Interviewer: What is the target, and where does the binder sit?

Designer: It is small ribosomal subunit protein bS20 from Planctomycetota. The binder, a nanobody, is modelled against a mostly helical surface where hydrophobic side chains lie among polar and positively charged ones. Every structure and outcome here is a computational prediction, not a measurement.

Interviewer: The target sequence is: MPNTKSAEKRLRQNHDRRAQNRIVRTILRNQIRRVRAAAAAGEHEQAEAECRIANKKLDQAKAKNIIHANKASRLKSRLQSMLKRAKQAA

The starting nanobody is: QVQLVESGGGLVQPGGSLRLSCAASGFTISNHYMIWVRQAPGKGPEWIAYIDPEGNGYRDDSTKGRFTISRDNAKNTLYLQMTSLKPEDTALYYCARFDMREQKIEYRGPGTQVTVSS

This is the structural model for those sequences.
Amino acid sequence: MPNTKSAEKRLRQNHDRRAQNRIVRTILRNQIRRVRAAAAAGEHEQAEAECRIANKKLDQAKAKNIIHANKASRLKSRLQSMLKRAKQAA
Amino acid sequence: QVQLVESGGGLVQPGGSLRLSCAASGFTISNHYMIWVRQAPGKGPEWIAYIDPEGNGYRDDSTKGRFTISRDNAKNTLYLQMTSLKPEDTALYYCARFDMREQKIEYRGPGTQVTVSS
């Protein structure tokens, strides 16, 4: 039946989309961890480089509606504040 | 033409170990995000681990540190080292090239079967 085949296709597409979104969210989380680790180690130049990568990926995920715009903005702001504090504490 | 071919699967007893390989041709794996994904019958795909272009490997917390992704750039080959295997790890395991910009699995291999049973 055409409706049954369409429902099955949509279910598979939803499973694939969920798996891909989970990969993206995990990549974002790990990139943020890299920024924090570099800052904690006093490697401020590396931490800034990693933060630029994180910000780009947050913008990409926001553009694809994988994360909400408010979450993307909050994470970018928290990372920038953390980098500023880490440099001042050095 | 992009091709990914997995190998190293098989039947293994609980607690055992396997090393999966993914031979890539048609592209250079160190230019891409590469991932391992598994799929058990009747379930959706579940990602296991990824390695970024810089060579940093990461794994999903659900495997509790039992699986490690790596690559050999000279052989253009991706690996998954699996230890302390459990029956719930039984699945088809495949590698894939992940397009971070489009946020999709771009290419995948046919997979290699891992069966964990006594």

Numbering runs sequentially along each chain, not by an antibody scheme. Does Ile35Arg, in CDR1, sacrifice binding strength?

Designer: Yes, predicted strength falls sharply. Ile35 grazes the target's Ile23, and with arginine the nanobody cannot be placed reliably. A long, charged side chain probably suits this hydrophobic spot poorly.

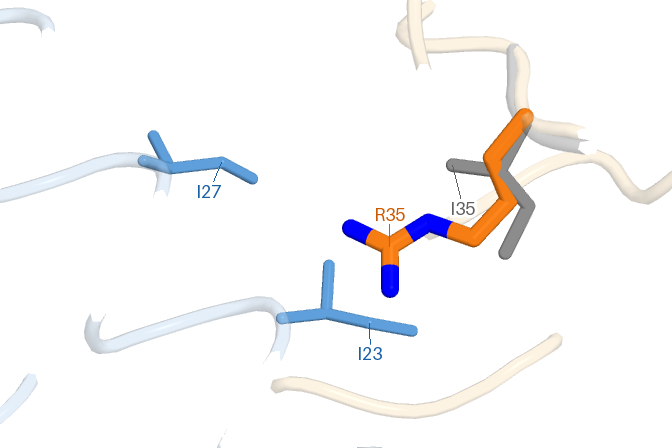
Ile35Arg is overlaid on the earlier pose near target Ile23 and Ile27, with the old side chain gray, the new one orange and target residues blue. Each close-up shows one of several predicted models, with close polar atoms joined by dashes; the discussion ignores those that don't recur across predictions.

Interviewer: Would I regret ordering Tyr33Pro with Ile35Leu, both in CDR1?

Designer: Probably; predicted binding gets far worse. Tyr33 rests against target Ile27 and hydrogen-bonds to target Lys57, whereas the variant has no dependable pose. Proline removes the aromatic ring and hydroxyl and constrains the backbone, but the leucine may share the blame.

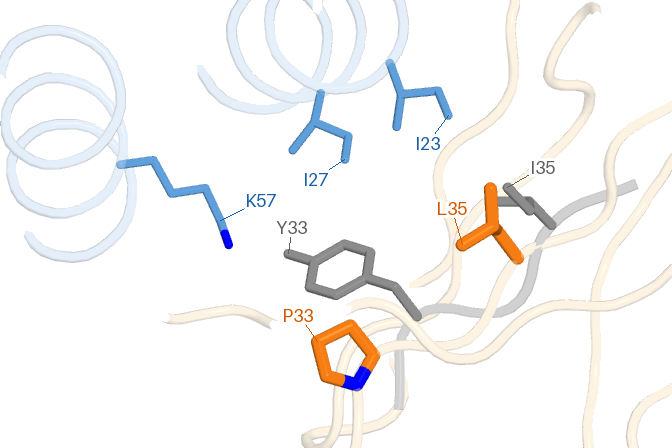
Tyr33Pro and Ile35Leu are shown with target Ile23, Ile27 and Lys57.

Interviewer: Would Tyr33Trp be preferred over the starting design?

Designer: No, the start is predicted to bind better. The variant's placement is uncertain, so I can only infer that a larger ring without the hydroxyl is a poor substitute.

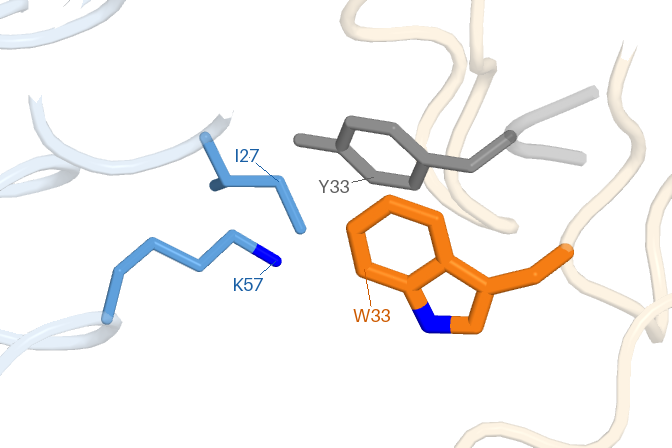
Tyr33Trp is shown with target Ile27 and Lys57.

Interviewer: Does Tyr33Arg, with Phe98Leu in CDR3, tighten or loosen the modelled complex?

Designer: It loosens it. Arg33 still meets target Ile27 but puts positive charge beside target Lys57. Phe98 covers the target's Gln20, Ile23, Val24 and Ile27, while leucine only brushes Ile27. The binder's Met100 also loses its packing, and its Glu102 switches salt-bridge partners from target Lys64 to Lys57. Repulsion and lost coverage could both contribute.

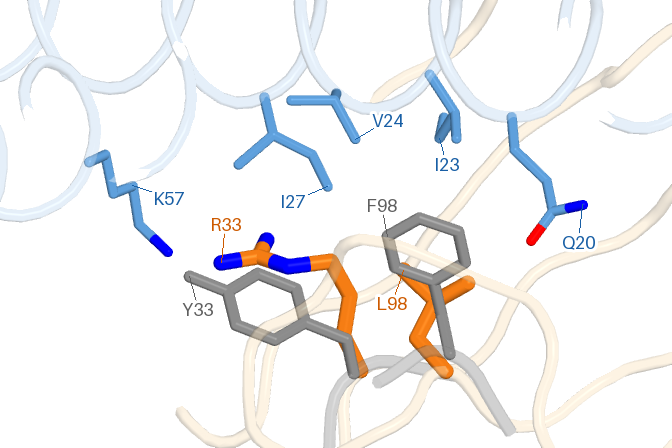
Phe98Leu and Tyr33Arg appear with target Gln20, Ile23, Val24, Ile27 and Lys57.

Interviewer: Is Phe98Tyr alone an improvement or a regression?

Designer: A regression in predicted binding, with no trustworthy pose. Only a hydroxyl is added, which suggests that this largely hydrophobic patch has little room or tolerance for it.

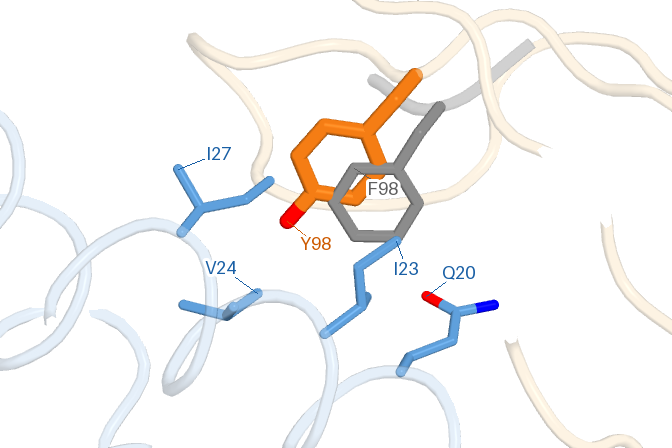
Phe98Tyr appears with target Gln20, Ile23, Val24 and Ile27.

Interviewer: Does combining Tyr33Trp and Phe98Leu sacrifice strength?

Designer: Yes, predicted strength drops. Both original rings lean on target Ile27, and enlarging one side chain apparently does not compensate for shrinking the other. The new pose is too uncertain to interpret.

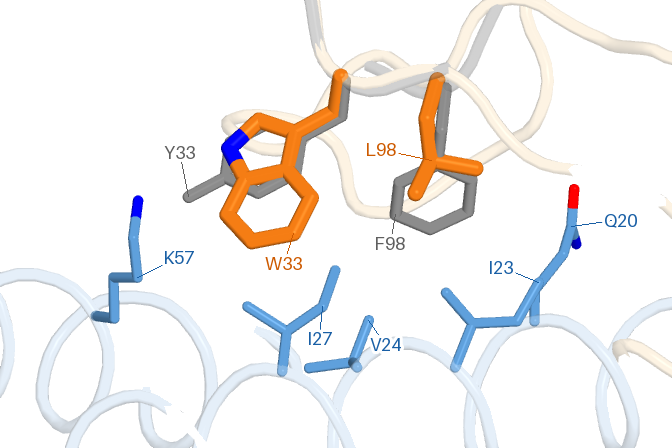
Phe98Leu and Tyr33Trp are overlaid on the earlier pose with target Gln20, Ile23, Val24, Ile27 and Lys57.

Interviewer: Would I regret ordering Tyr58Arg in CDR2 with Lys104Thr in CDR3?

Designer: Not really; predicted binding is about the same. Arg58 keeps tyrosine's contact with target Asn30, but loses the hydrogen bond to target Arg34 and approaches the target's like-charged Arg33. Thr104 sits more snugly against target Gln20 than lysine does, perhaps offsetting that. Neither mutation is kept.

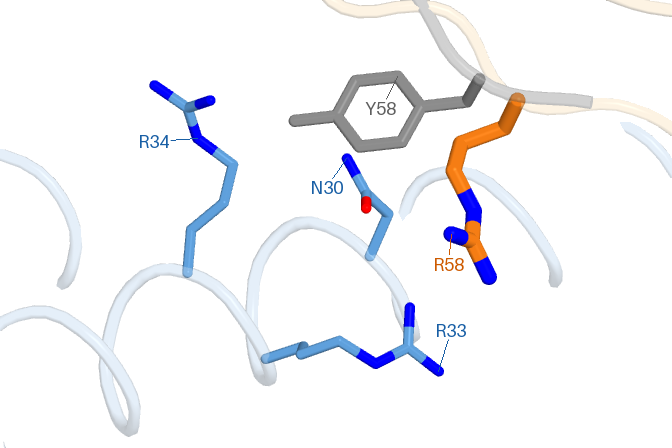
Tyr58Arg is shown with target Asn30, Arg33 and Arg34.

Interviewer: Would Tyr50Asp in CDR2 with Gln103Met in CDR3 be preferred over the start?

Designer: No; neither design is predicted to bind better. Asp50 loses tyrosine's hydrogen bond to target Asn30 and most of its contact with target Ile27. Met103 trades a hydrogen bond to the target's Gln60 backbone for packing against Gln60 and neighbouring Ala61. The pose shifts too, so gains and losses may cancel across the interface.

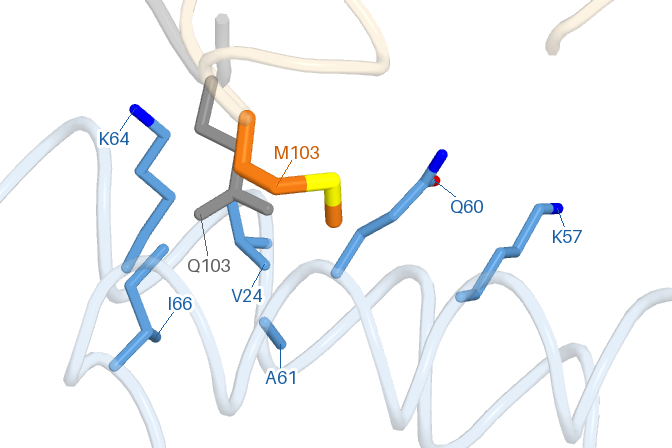
Gln103Met is shown with target Val24, Lys57, Gln60, Ala61, Lys64 and Ile66.

Interviewer: Does Asn31Asp in CDR1 with Ile105Phe in CDR3 tighten or loosen the modelled complex?

Designer: It tightens it, making this the best design so far. Position 31 has no consistent target contact either way. Phe105 retains isoleucine's packing and backbone hydrogen bond with target Gln20. Elsewhere, the binder's Ile35 settles against target Ile23, and framework Arg108 gains a salt bridge to target Asp16. The ring may adjust how the nanobody sits, but neither mutation can be credited alone.

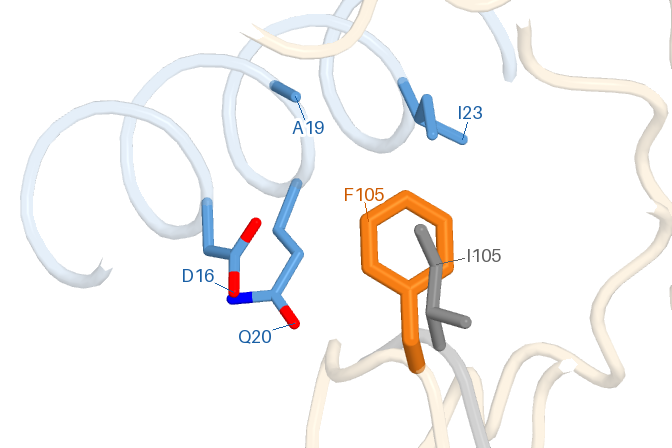
Ile105Phe appears with target Asp16, Ala19, Gln20 and Ile23.

Interviewer: On that background, is Tyr50Gln with Gln103Ser an improvement or a regression?

Designer: Neither; it is predicted to perform on par, and is not kept. Position 50 exchanges the target's Ile27 and Asn30 for its Ile23 and Thr26. Ser103 loses the hydrogen bond to target Gln60 and makes only light contacts, while the binder's Met100 reaches target Val24, possibly compensating.

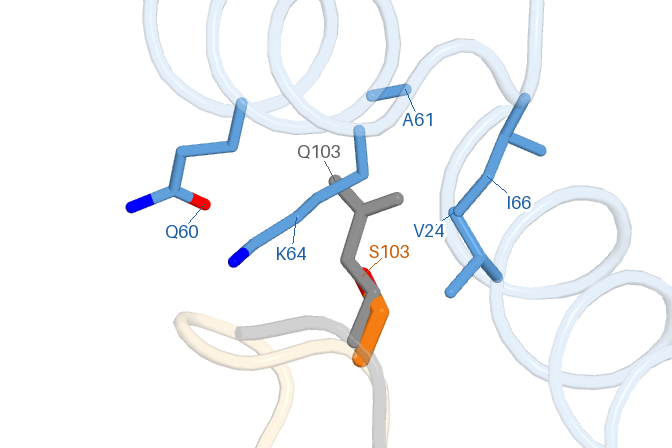
Gln103Ser appears with target Val24, Gln60, Ala61, Lys64 and Ile66.

Interviewer: Does Glu54Gln in CDR2 with Gln103Ala sacrifice strength?

Designer: No, predicted strength improves, and both carry forward. Position 54 makes no lasting contact before or after. Ala103 gives up glutamine's hydrogen bond and close packing, but the binder's Met100 now lies against target Val24 and Leu28. A small residue may let the loop settle closer, although Glu54Gln could also contribute.

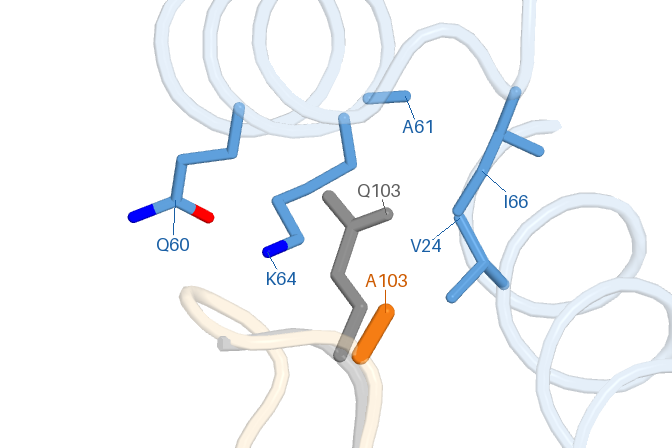
Gln103Ala is shown with target Val24, Gln60, Ala61, Lys64 and Ile66.

Interviewer: Would I regret ordering Asp99Ser, in CDR3?

Designer: No, it improves predicted binding and joins the best design so far. Neither residue engages the target consistently, so contacts do not explain the gain. An effect on the loop's shape between Phe98 and Met100 is one possibility.

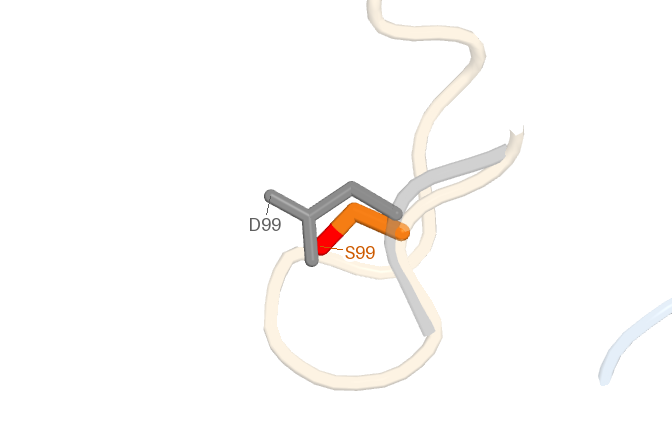
Asp99Ser is shown with no target residue close enough to draw.

Interviewer: Would Phe98His with Arg101Ser, also in CDR3, be preferred over that design?

Designer: No, the best design so far is predicted to bind better. Of phenylalanine's target contacts, His98 keeps only Ile27, while position 101 skims target Gln60 and Lys64 either way. The salt bridge from Arg108 to target Asp16 also disappears. I suspect the smaller, more polar ring, though the pairing leaves that open.

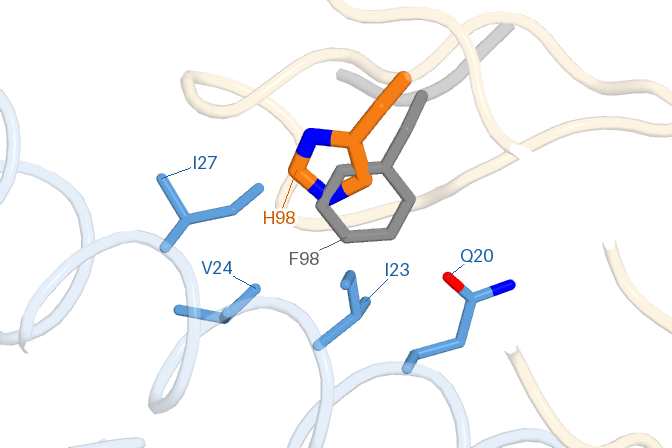
Phe98His is shown with target Gln20, Ile23, Val24 and Ile27.

Interviewer: Does Arg101Asn with Ala103Asn tighten or loosen the modelled complex?

Designer: It loosens it greatly. Asn101 hydrogen-bonds to target Gln60, and Asn103 leaves alanine's contact with target Lys64 to bond with target Asn21 and touch Ile66. Meanwhile, Met100 loses target Leu28, Lys104 loses target Gln20, and Glu102 loses its salt bridge to target Lys64. The new hydrogen bonds apparently cannot repay that disruption along CDR3.

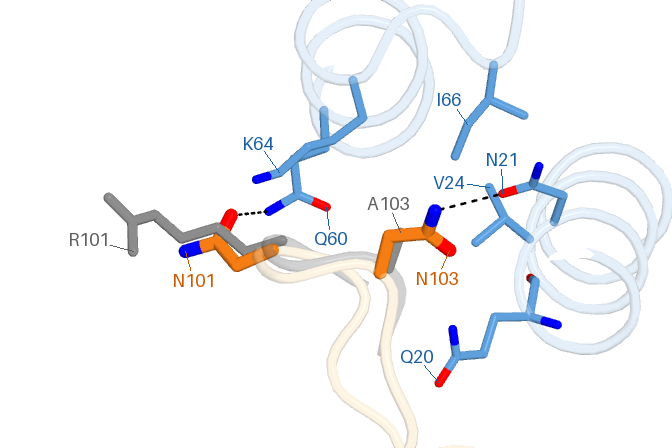
Ala103Asn and Arg101Asn appear with target Gln20, Asn21, Val24, Gln60, Lys64 and Ile66.

Interviewer: Is Thr28Ser, in CDR1, an improvement or a regression?

Designer: Neither; predicted binding is on par. This binder position has no stable target contact with either residue, so losing a methyl group plausibly matters little, even though Met100 picks up target Gln60. Threonine stays.

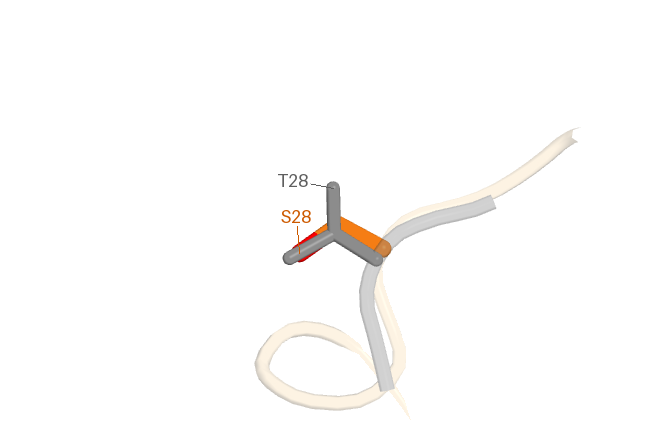
Thr28Ser appears with no target residue near enough to draw.

Interviewer: Does Tyr50Lys with Arg101Trp sacrifice strength?

Designer: Yes, predicted binding weakens. Lys50 keeps tyrosine's target partners, Ile27 and Asn30, and adds a hydrogen bond to target Thr26. Trp101 lies more firmly against target Gln60 than arginine does. Those contacts do not explain the loss, though partly burying lysine's charge could be costly.

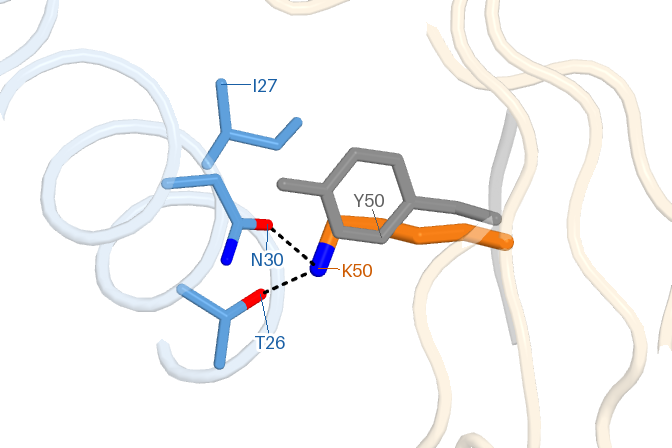
Tyr50Lys is shown with target Thr26, Ile27 and Asn30.

Interviewer: Would I regret ordering Tyr50Phe with Phe98Tyr?

Designer: Probably; binding is expected to be far worse. Phe50 cannot hydrogen-bond to target Asn30. Tyr98 bonds to the target's Gln20 backbone but leaves its Val24 and Ile27, and the binder's Asn56 loses its hydrogen bond to target Arg34. That fits Phe98Tyr faring poorly alone, though both mutations may matter here.

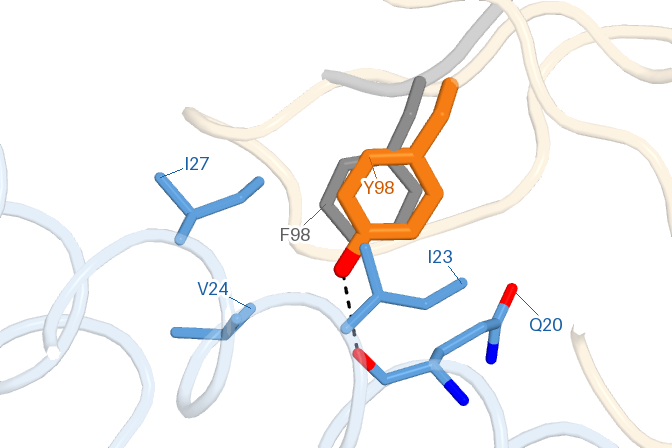
Phe98Tyr is shown with target Gln20, Ile23, Val24 and Ile27.

Interviewer: Would Met100Lys with Arg101Leu be preferred over the best design so far?

Designer: No, it is predicted to bind far worse. Met100 spans the target's Val24, Ile27, Leu28 and Lys57. Lysine gains a hydrogen bond to target Gln60, but abandons Val24 and Leu28 and brings like charge near Lys57. Leu101 adds packing against Gln60, while Asn56 again loses target Arg34. Charge in a hydrophobic spot is a likely cause, though it is not isolated.

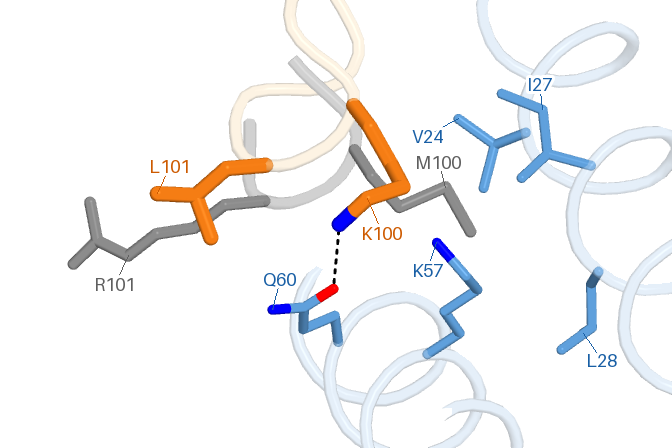
Met100Lys and Arg101Leu appear with target Val24, Ile27, Leu28, Lys57 and Gln60.

Interviewer: Which design ranks highest overall?

Designer: The one carrying Asn31Asp, Glu54Gln, Asp99Ser, Gln103Ala and Ile105Phe. It is predicted to bind far better than the start, with a confidently modelled interface.

Its sequence is: QVQLVESGGGLVQPGGSLRLSCAASGFTISDHYMIWVRQAPGKGPEWIAYIDPQGNGYRDDSTKGRFTISRDNAKNTLYLQMTSLKPEDTALYYCARFSMREAKFEYRGPGTQVTVSS

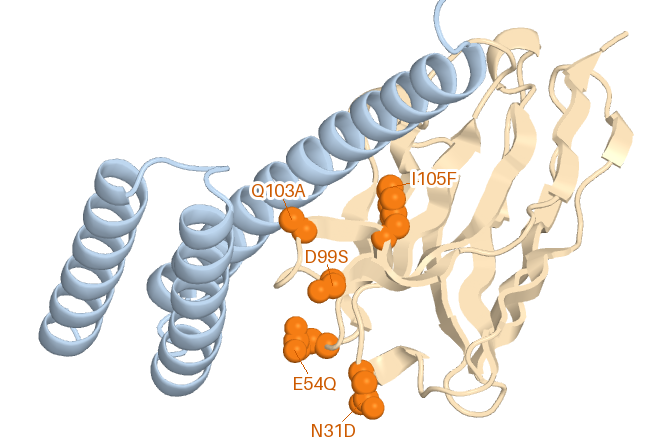
The final complex shows the target in pale blue, the binder in pale orange and side chains that differ from the start as orange spheres.

Interviewer: So what does this target want from a binder?

Designer: The predictions favor hydrophobic cover over the target's Ile23, Val24, Ile27 and Leu28. That comes from the binder's Phe98 and Met100, flanked by Tyr33, Ile35, Trp47 and Tyr50. Polar partners surround it: Tyr50 hydrogen-bonds to target Asn30, Asn56 to target Arg34, and the Phe105 backbone to target Gln20. The binder's Asp60, Glu102 and Arg108 form salt bridges with the target's Arg22, Lys64 and Asp16, respectively.

In CDR3, the predictions favor serine over aspartate at 99. They also favor alanine at 103 and phenylalanine at 105, though each comes with a companion mutation. Binder positions 50 and 58 tolerate some substitutions in paired variants.

They disfavor replacing Tyr33 or Phe98, even with other aromatics, as well as putting positive charge on the hydrophobic patch or beside target Lys57, and gaining hydrogen bonds at the expense of hydrophobic packing.